# Designing a minibinder for a YbaB/EbfC family protein

The target was a YbaB/EbfC family nucleoid-associated protein from Micromonosporaceae, or possibly one domain of it.

Target sequence: MTGPKFDFEDIVKTALSYRDQMAAARSELERALITGRSEDGTVTVLCNGMGRVSAVKVDPRVFDERDRDKLQQAILEAIRAAGTNAGNLVGQRMGEVEVSLS

The site was a largely hydrophobic surface formed by helices and neighboring loops, and the starting binder was an 88-residue protein that laid two helices against it.

Starting binder sequence: SVSKKQIKKILKIFIKILKEMLSIAEAQKGSGSGLSANLRIWIKDHTKFLKKPAKVVLEQYEDYDDDEIEELIEEMEELFEELKKLLQ

Predicted starting complex, target first:
Amino acid sequence: MTGPKFDFEDIVKTALSYRDQMAAARSELERALITGRSEDGTVTVLCNGMGRVSAVKVDPRVFDERDRDKLQQAILEAIRAAGTNAGNLVGQRMGEVEVSLS
Amino acid sequence: SVSKKQIKKILKIFIKILKEMLSIAEAQKGSGSGLSANLRIWIKDHTKFLKKPAKVVLEQYEDYDDDEIEELIEEMEELFEELKKLLQ
């Protein structure tokens, strides 16, 4: 901002542009497909970029093993992996939002 | 000149932006991983970016005696503080 006079119209224009960029970014994140997998690969969690879970997939061999503790650990691992991957995407995508004031 | 209606409009836009930033940060926090480094940078840079024009708008408020404007300013300031706390 330059000069002694306040330019309210520039502030409004910039704020509206930023709002629109944020809305577009959020829409893209809501449509994104993110997976998180357990280390043994038996559980996969699917979520969007906002972390909303849409599916859990379990390898059928889990039922043959009948190991509750192992399955519970795999579920936790898959959830944590999905959250980490979603958070990384959010940070990357939101970092692309233009922040300059003209 | 700037009217009360224009000031209310811009404050509501700032509040909506800040609420969406907070919502995104809270969604990641709820996923069990805490805030990623990229998201912390995003919060820091974008709240800093918004504070300067918000300060200009607040300076215009001194010319108005309006309960709704006071409520909007308070809500906006609370949202800035909530976002700042996430970086601590």
């Amino acid at each position: 901002m330059t000069g002694p006079k306040f330019d309210f119209e520039d502030i409004v224009k910039t704020a509206l542009s930023y709002r629109d960029q944020m809305a577009a970014a959020r829409s893209e994140l809501e449509r994104a497909l993110i997976t998180g997998r357990s280390e043994d690969g038996t559980v996969t969690v699917l979520c969007n970029g906002m972390g909303r879970v849409s599916a859990v997939k379990v390898d059928p061999r889990v039922f043959d093993e009948r190991d509750r503790d192992k399955l519970q650990q795999a579920i936790l691992e898959a959830i944590r992996a999905a959250g980490t991957n979603a958070g990384n995407l959010v940070g990357q995508r939101m970092g692309e939002v233009e922040v300059s004031l003209s | 000149s700037v009217s009360k209606k224009q000031i209310k409009k811009i404050l509501k836009i700032f509040i909506k932006i800040l609420k969406e930033m907070l919502s995104i940060a809270e969604a990641q926090k709820g996923s069990g991983s805490g805030l990623s480094a990229n998201l912390r940078i995003w919060i820091k840079d974008h709240t800093k970016f918004l504070k300067k024009p918000a300060k200009v708008v607040l300076e215009q408020y001194e010319d108005y005696d309006d309960d709704e404007i006071e409520e909007l300013i308070e809500e906006m300031e609370e949202l800035f503080e909530e976002l700042k706390k996430l970086l601590q």

Binder helix 1 ran from target F8 past A15, R19 and M22 toward M50. Helix 2 returned across target M94, Y18, V99 and L101 toward F6.

All structures were computed, as was every verdict on whether binding strengthened, weakened or held, and nothing was measured. Each variant was built on and compared with the template, meaning the best design up to that point. Replacements always refer to the binder.

## F49L

Predicted affinity rose with F49L, which became the template. In helix 2, phenylalanine had lain against target T14, V99 and L101, whereas leucine kept only V99. Binder L50 meanwhile shifted from target Y18 to L101. A smaller, flexible side chain may have fitted more easily beside this target loop, though the contacts alone did not explain the gain.

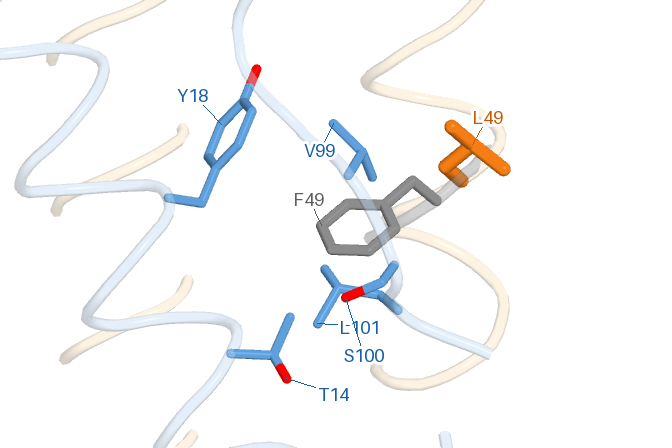
F49L near target T14, Y18, V99 and L101, with the old side chain in gray, the new one in orange and target residues in blue. Throughout, dashed lines are the polar contacts of just the one model drawn; a bond that most other predictions lack is treated as absent in the text.

## S33D

S33D left predicted affinity about the same and was not kept. The loop serine had rested on target G83, while aspartate only grazed target R80. Opposite charges could have attracted here, but no salt bridge formed, and a glancing contact was probably worth little.

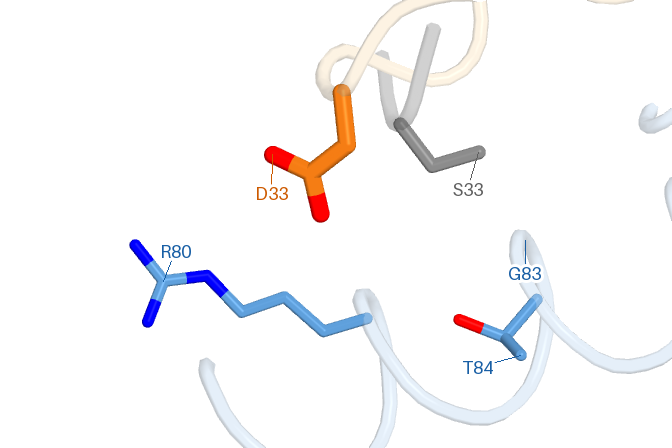
S33D with target R80, G83 and T84.

## K16Y

With K16Y, predicted affinity held steady, and the template stayed. The helix 1 lysine had placed its positive charge close to target R19. Tyrosine removed that pairing and leaned on the arginine instead. Any benefit may have been offset elsewhere, since binder E20 lost target M22 and binder Q28 lost its hydrogen bond to the backbone of target G87.

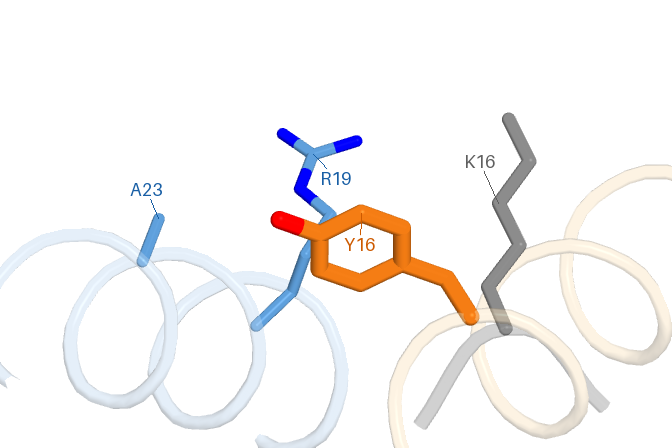
K16Y beside target R19 and A23.

## P53A

Predicted affinity barely moved with P53A, which was set aside. Proline in helix 2 had touched target I11 and L101, and alanine retained only L101. Alanine generally suits a helix better, but it offered little surface to this hydrophobic patch, so the effects may have cancelled.

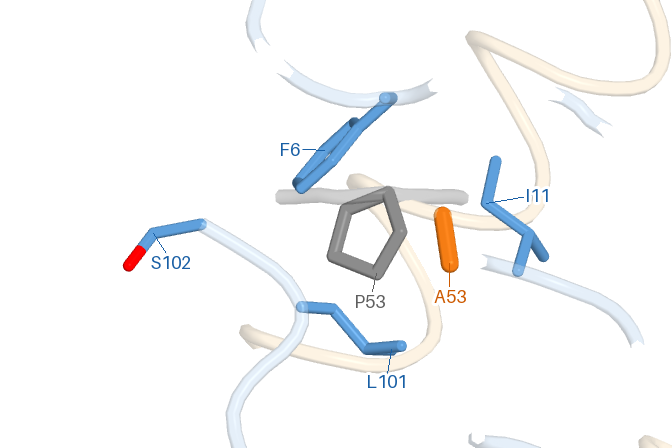
P53A with target F6, I11 and L101.

## K16F

K16F made no appreciable difference to predicted affinity and was dropped. Like tyrosine, phenylalanine exchanged the like-charge pairing for contact with target R19, and binder E20 again lost target M22, this time along with binder M21. The two aromatic variants suggested that the lysine's charge was no serious liability.

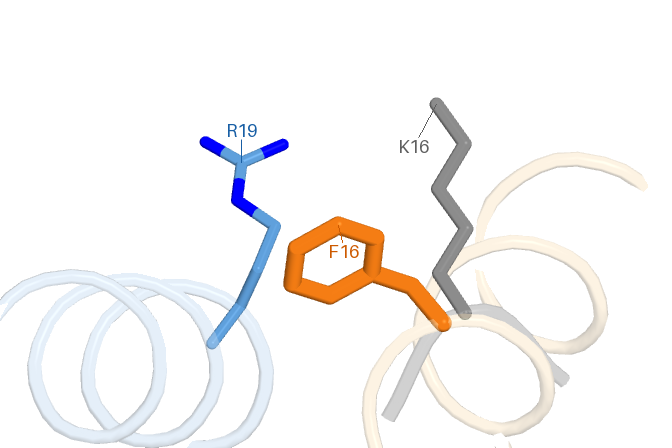
K16F next to target R19.

## K52A

After K52A, predicted affinity was essentially unchanged, so the template kept its lysine. That helix 2 side chain had only brushed target S102, and alanine made no lasting contact. The position appeared to lie outside the working interface.

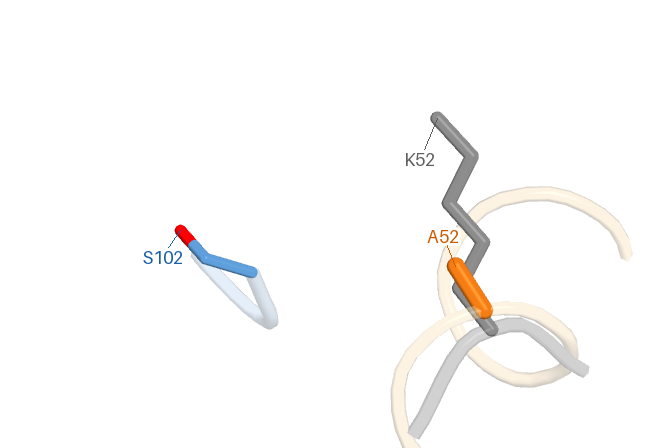
K52A near target S102.

## A27V+S36H+L39Y

Predicted affinity fell with A27V+S36H+L39Y, and none of the three was kept. Valine in helix 1 firmed up a marginal contact with target M50. In the loop, histidine stayed against target G87 but traded serine's hydrogen bond to that backbone for one to target N88. Tyrosine in helix 2 settled on target V90 and M94, where leucine had only skimmed V90 and G91.

Elsewhere, binder M21 lost target M22. The larger side chains may together have crowded this end of the site, but the fall could not be assigned to any one of them.

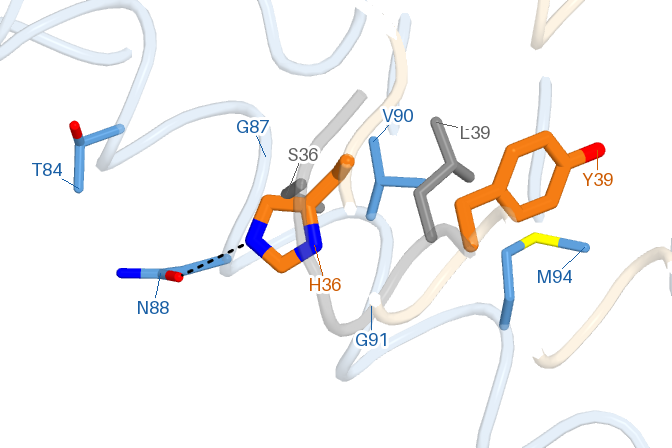
S36H+L39Y with target G87, N88, V90 and M94.

## E20D

E20D raised predicted affinity and joined F49L in the template. Glutamate in helix 1 had already touched target M22 and formed a salt bridge with target R26. Aspartate preserved both and also nestled against R26. Binder I13 and K16 gained contact with target R19, and binder I24 with R26, although some contacts outside helix 1 were lost. Since the charge was the same, the likely advantage was a shorter side chain that let the helix sit more snugly.

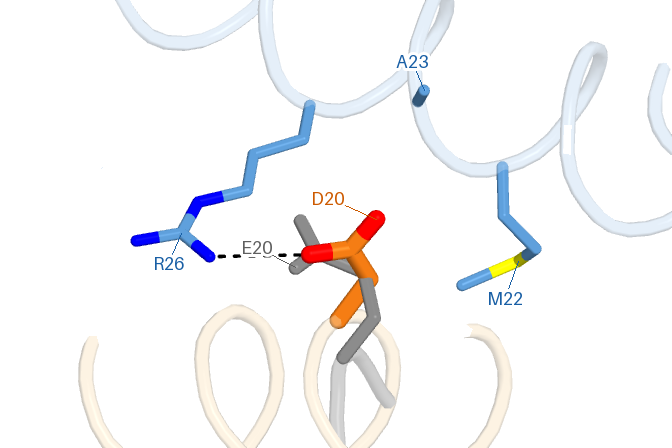
E20D with target M22, A23 and R26.

## S23W

S23W lowered predicted affinity and was discarded. Serine in helix 1 had hydrogen-bonded to target R26. Tryptophan spread across target R26, E30 and M50 but gave up that bond. Binder D20 also lost its close packing with R26, and the positive charge of binder K16 came near that arginine. The added surface apparently did not make up for disturbing the polar arrangement.

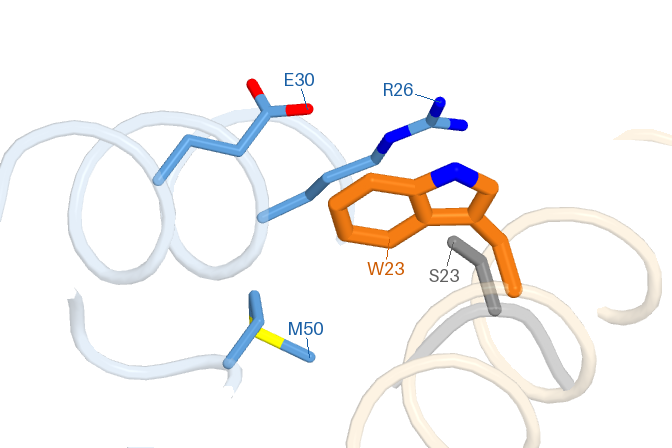
S23W against target R26, E30 and M50.

## L50P

Predicted affinity fell sharply with L50P, and the leucine was retained. It had rested on target Y18, whereas proline made no sustained contact. Binder L49 moved onto Y18, but binder H46 lost its hydrogen bond to that tyrosine and binder Q60 lost target F6. Proline lacks the backbone NH that helical hydrogen bonding needs, so it probably distorted helix 2 as well as removing a hydrophobic contact.

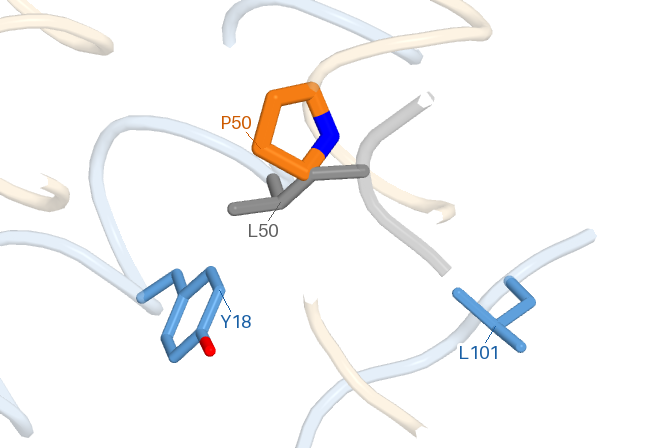
L50P with target Y18 and L101.

## H46S

With H46S, predicted affinity fell, and the template was unchanged. The helix 2 histidine had both pressed against target Y18 and hydrogen-bonded to it, while serine kept only the bond. In helix 1, binder I13, D20 and I24 lost packing with target R19, R26 and L29, respectively. The ring's bulk therefore seemed to matter beyond its hydrogen bonding.

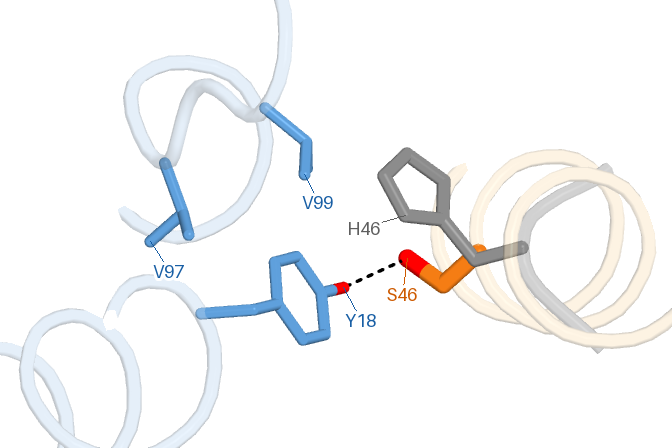
H46S with target Y18, V97 and V99.

## I17L

I17L brought a large fall in predicted affinity and was rejected. Isoleucine in helix 1 had sat against target Y18 and R19, and leucine kept both while adding target M22. Farther along, however, binder D20 lost its packing with target R26, and binder I24 lost R26 and L29. Leucine branches one carbon farther from the backbone, and that shape may have nudged the helix out of place despite the same size and similar hydrophobicity.

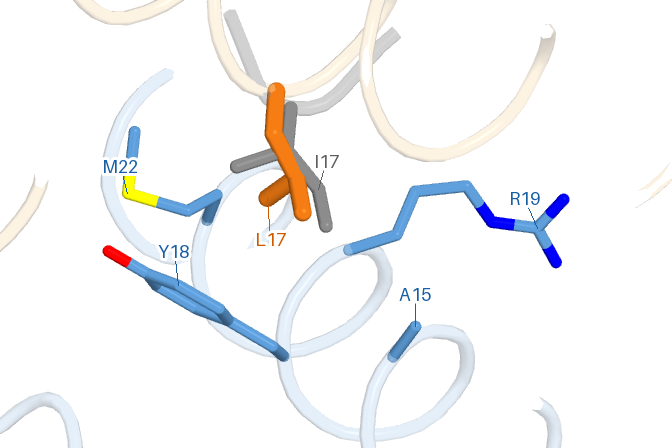
I17L among target A15, Y18, R19 and M22.

## I13V+S33V+P53M

Predicted affinity rose with I13V+S33V+P53M, and all three entered the template. Valine at 13 in helix 1 kept target A15 and R19 but released L16. Valine at 33 rested on target G83, which the loop serine had only grazed in the template. In helix 2, proline had by then been making only faint contact with target L101, whereas methionine reached I11, T14, A15 and L101. Binder Q60 lost target F6.

A long, flexible side chain filling that mostly hydrophobic patch was a plausible source of the gain, and would fit the lack of benefit from alanine at 53. No variant isolated the methionine, however, so the credit belonged to the combination.

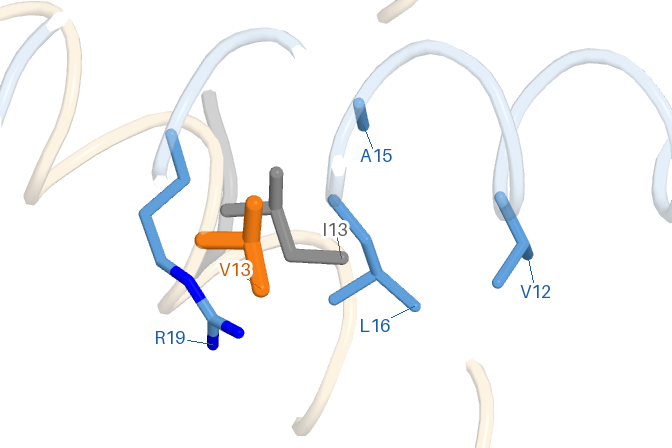
I13V with target V12, A15, L16 and R19.

## V2I

V2I had little effect on predicted affinity and was not adopted. In the binder's N-terminal loop, both side chains touched target F8. Binder K52 picked up target F6 and binder V57 picked up target I11, without evident benefit. Valine seemed sufficient at this edge of the site.

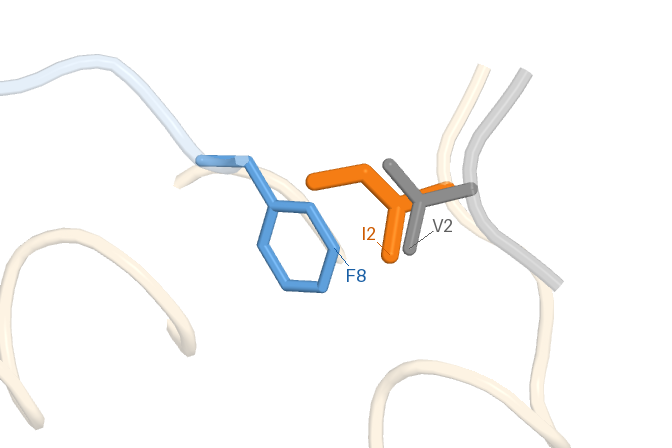
V2I beside target F8.

## V56L

Predicted affinity stayed level with V56L, so valine remained. Both residues lay against target F6 and I11 from helix 2. Binder K52 gained target L101 and binder V57 gained target I11, but the leucine itself found no new partner. The position appeared to accept either aliphatic shape.

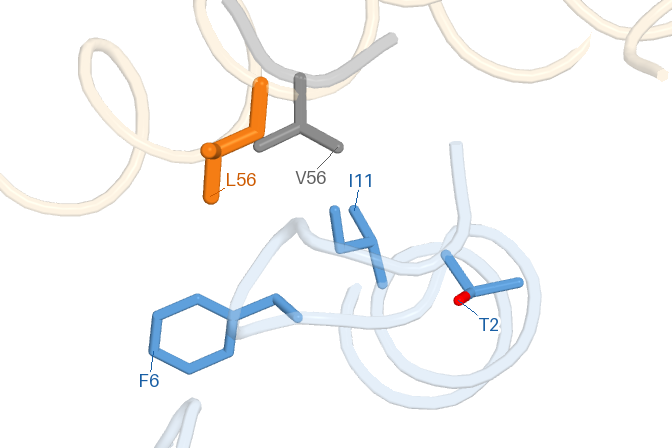
V56L with target T2, F6 and I11.

## V13A

Under V13A, predicted affinity remained comparable, and the template kept valine. Alanine in helix 1 held on to target R19 but lost A15. Binder I10 shifted from target F8 to A15, and binder K9 reached target L16. These neighbors may have compensated, suggesting that position 13 needed little bulk.

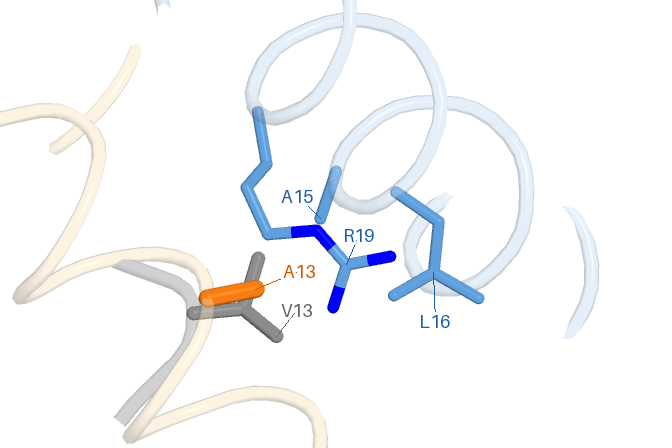
V13A with target A15, L16 and R19.

## I10V+L39F+W42F

I10V+L39F+W42F neither raised nor lowered predicted affinity appreciably, and it was not carried forward. Valine in helix 1 preserved isoleucine's contacts with target F8 and V12. In helix 2, phenylalanine at 39 covered target V90 and M94, as leucine had in this template. Phenylalanine at 42 kept target M22, M94 and V97 but could not make tryptophan's hydrogen bond to the M94 backbone.

Binder I24 gained target V90, and binder N38 gained target G91. The hydrogen bond seemed dispensable in this combination, although opposing effects could have been hidden.

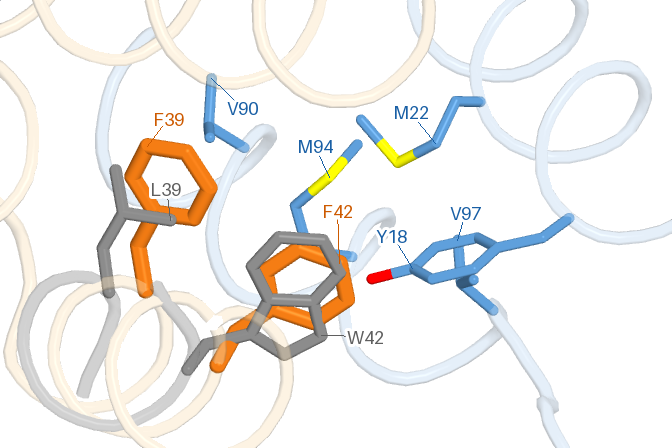
L39F+W42F with target Y18, M22, V90, M94 and V97.

## The final design

The best design combined I13V+E20D+S33V+F49L+P53M. Its predicted affinity was far higher than that of the starting binder, and its interface was modelled with confidence.

Final binder sequence: SVSKKQIKKILKVFIKILKDMLSIAEAQKGSGVGLSANLRIWIKDHTKLLKKMAKVVLEQYEDYDDDEIEELIEEMEELFEELKKLLQ

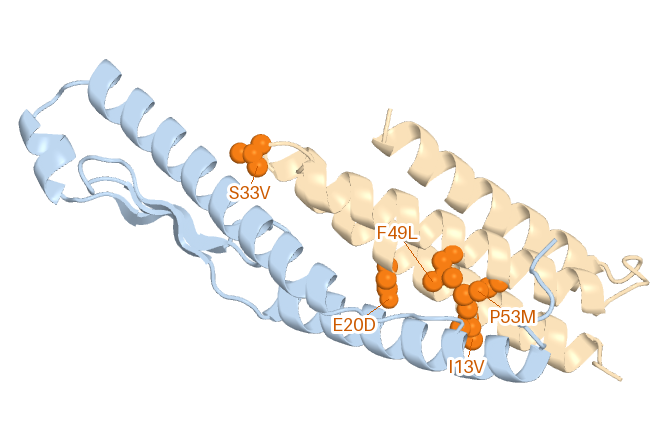
The final complex, with the target in pale blue, the binder in pale orange and side chains that differ from the start as orange spheres.

## What the predictions favored

The predictions favored a close fit around target Y18, supplied by isoleucine at binder position 17, histidine at 46 and leucine at 50. At target R26, they favored a short acidic side chain at binder 20 and a small hydrogen-bonding one at 23. Binder I24 lay alongside, bridging target R26, L29, M50 and M94.

Hydrophobic side chains carried most of the remaining interface. Leucine was preferred to phenylalanine at binder 49, beside target V99 and L101. Methionine at 53, spanning target I11 to L101, was favored together with valines at 13 and 33. Binder L39 and W42 covered the area around target M94, and phenylalanines were tolerated there in combination with I10V. Binder positions 2, 13, 16, 52 and 56 accepted the alternatives tried with little predicted change.

The computed results argued most strongly against proline at binder 50 and leucine at 17. They also disfavored serine at 46, tryptophan at 23, and the joint enlargement of 27, 36 and 39. Extra contacts alone were a poor guide, and the more promising course was to fill open hydrophobic surface while preserving the fit against target Y18 and R26.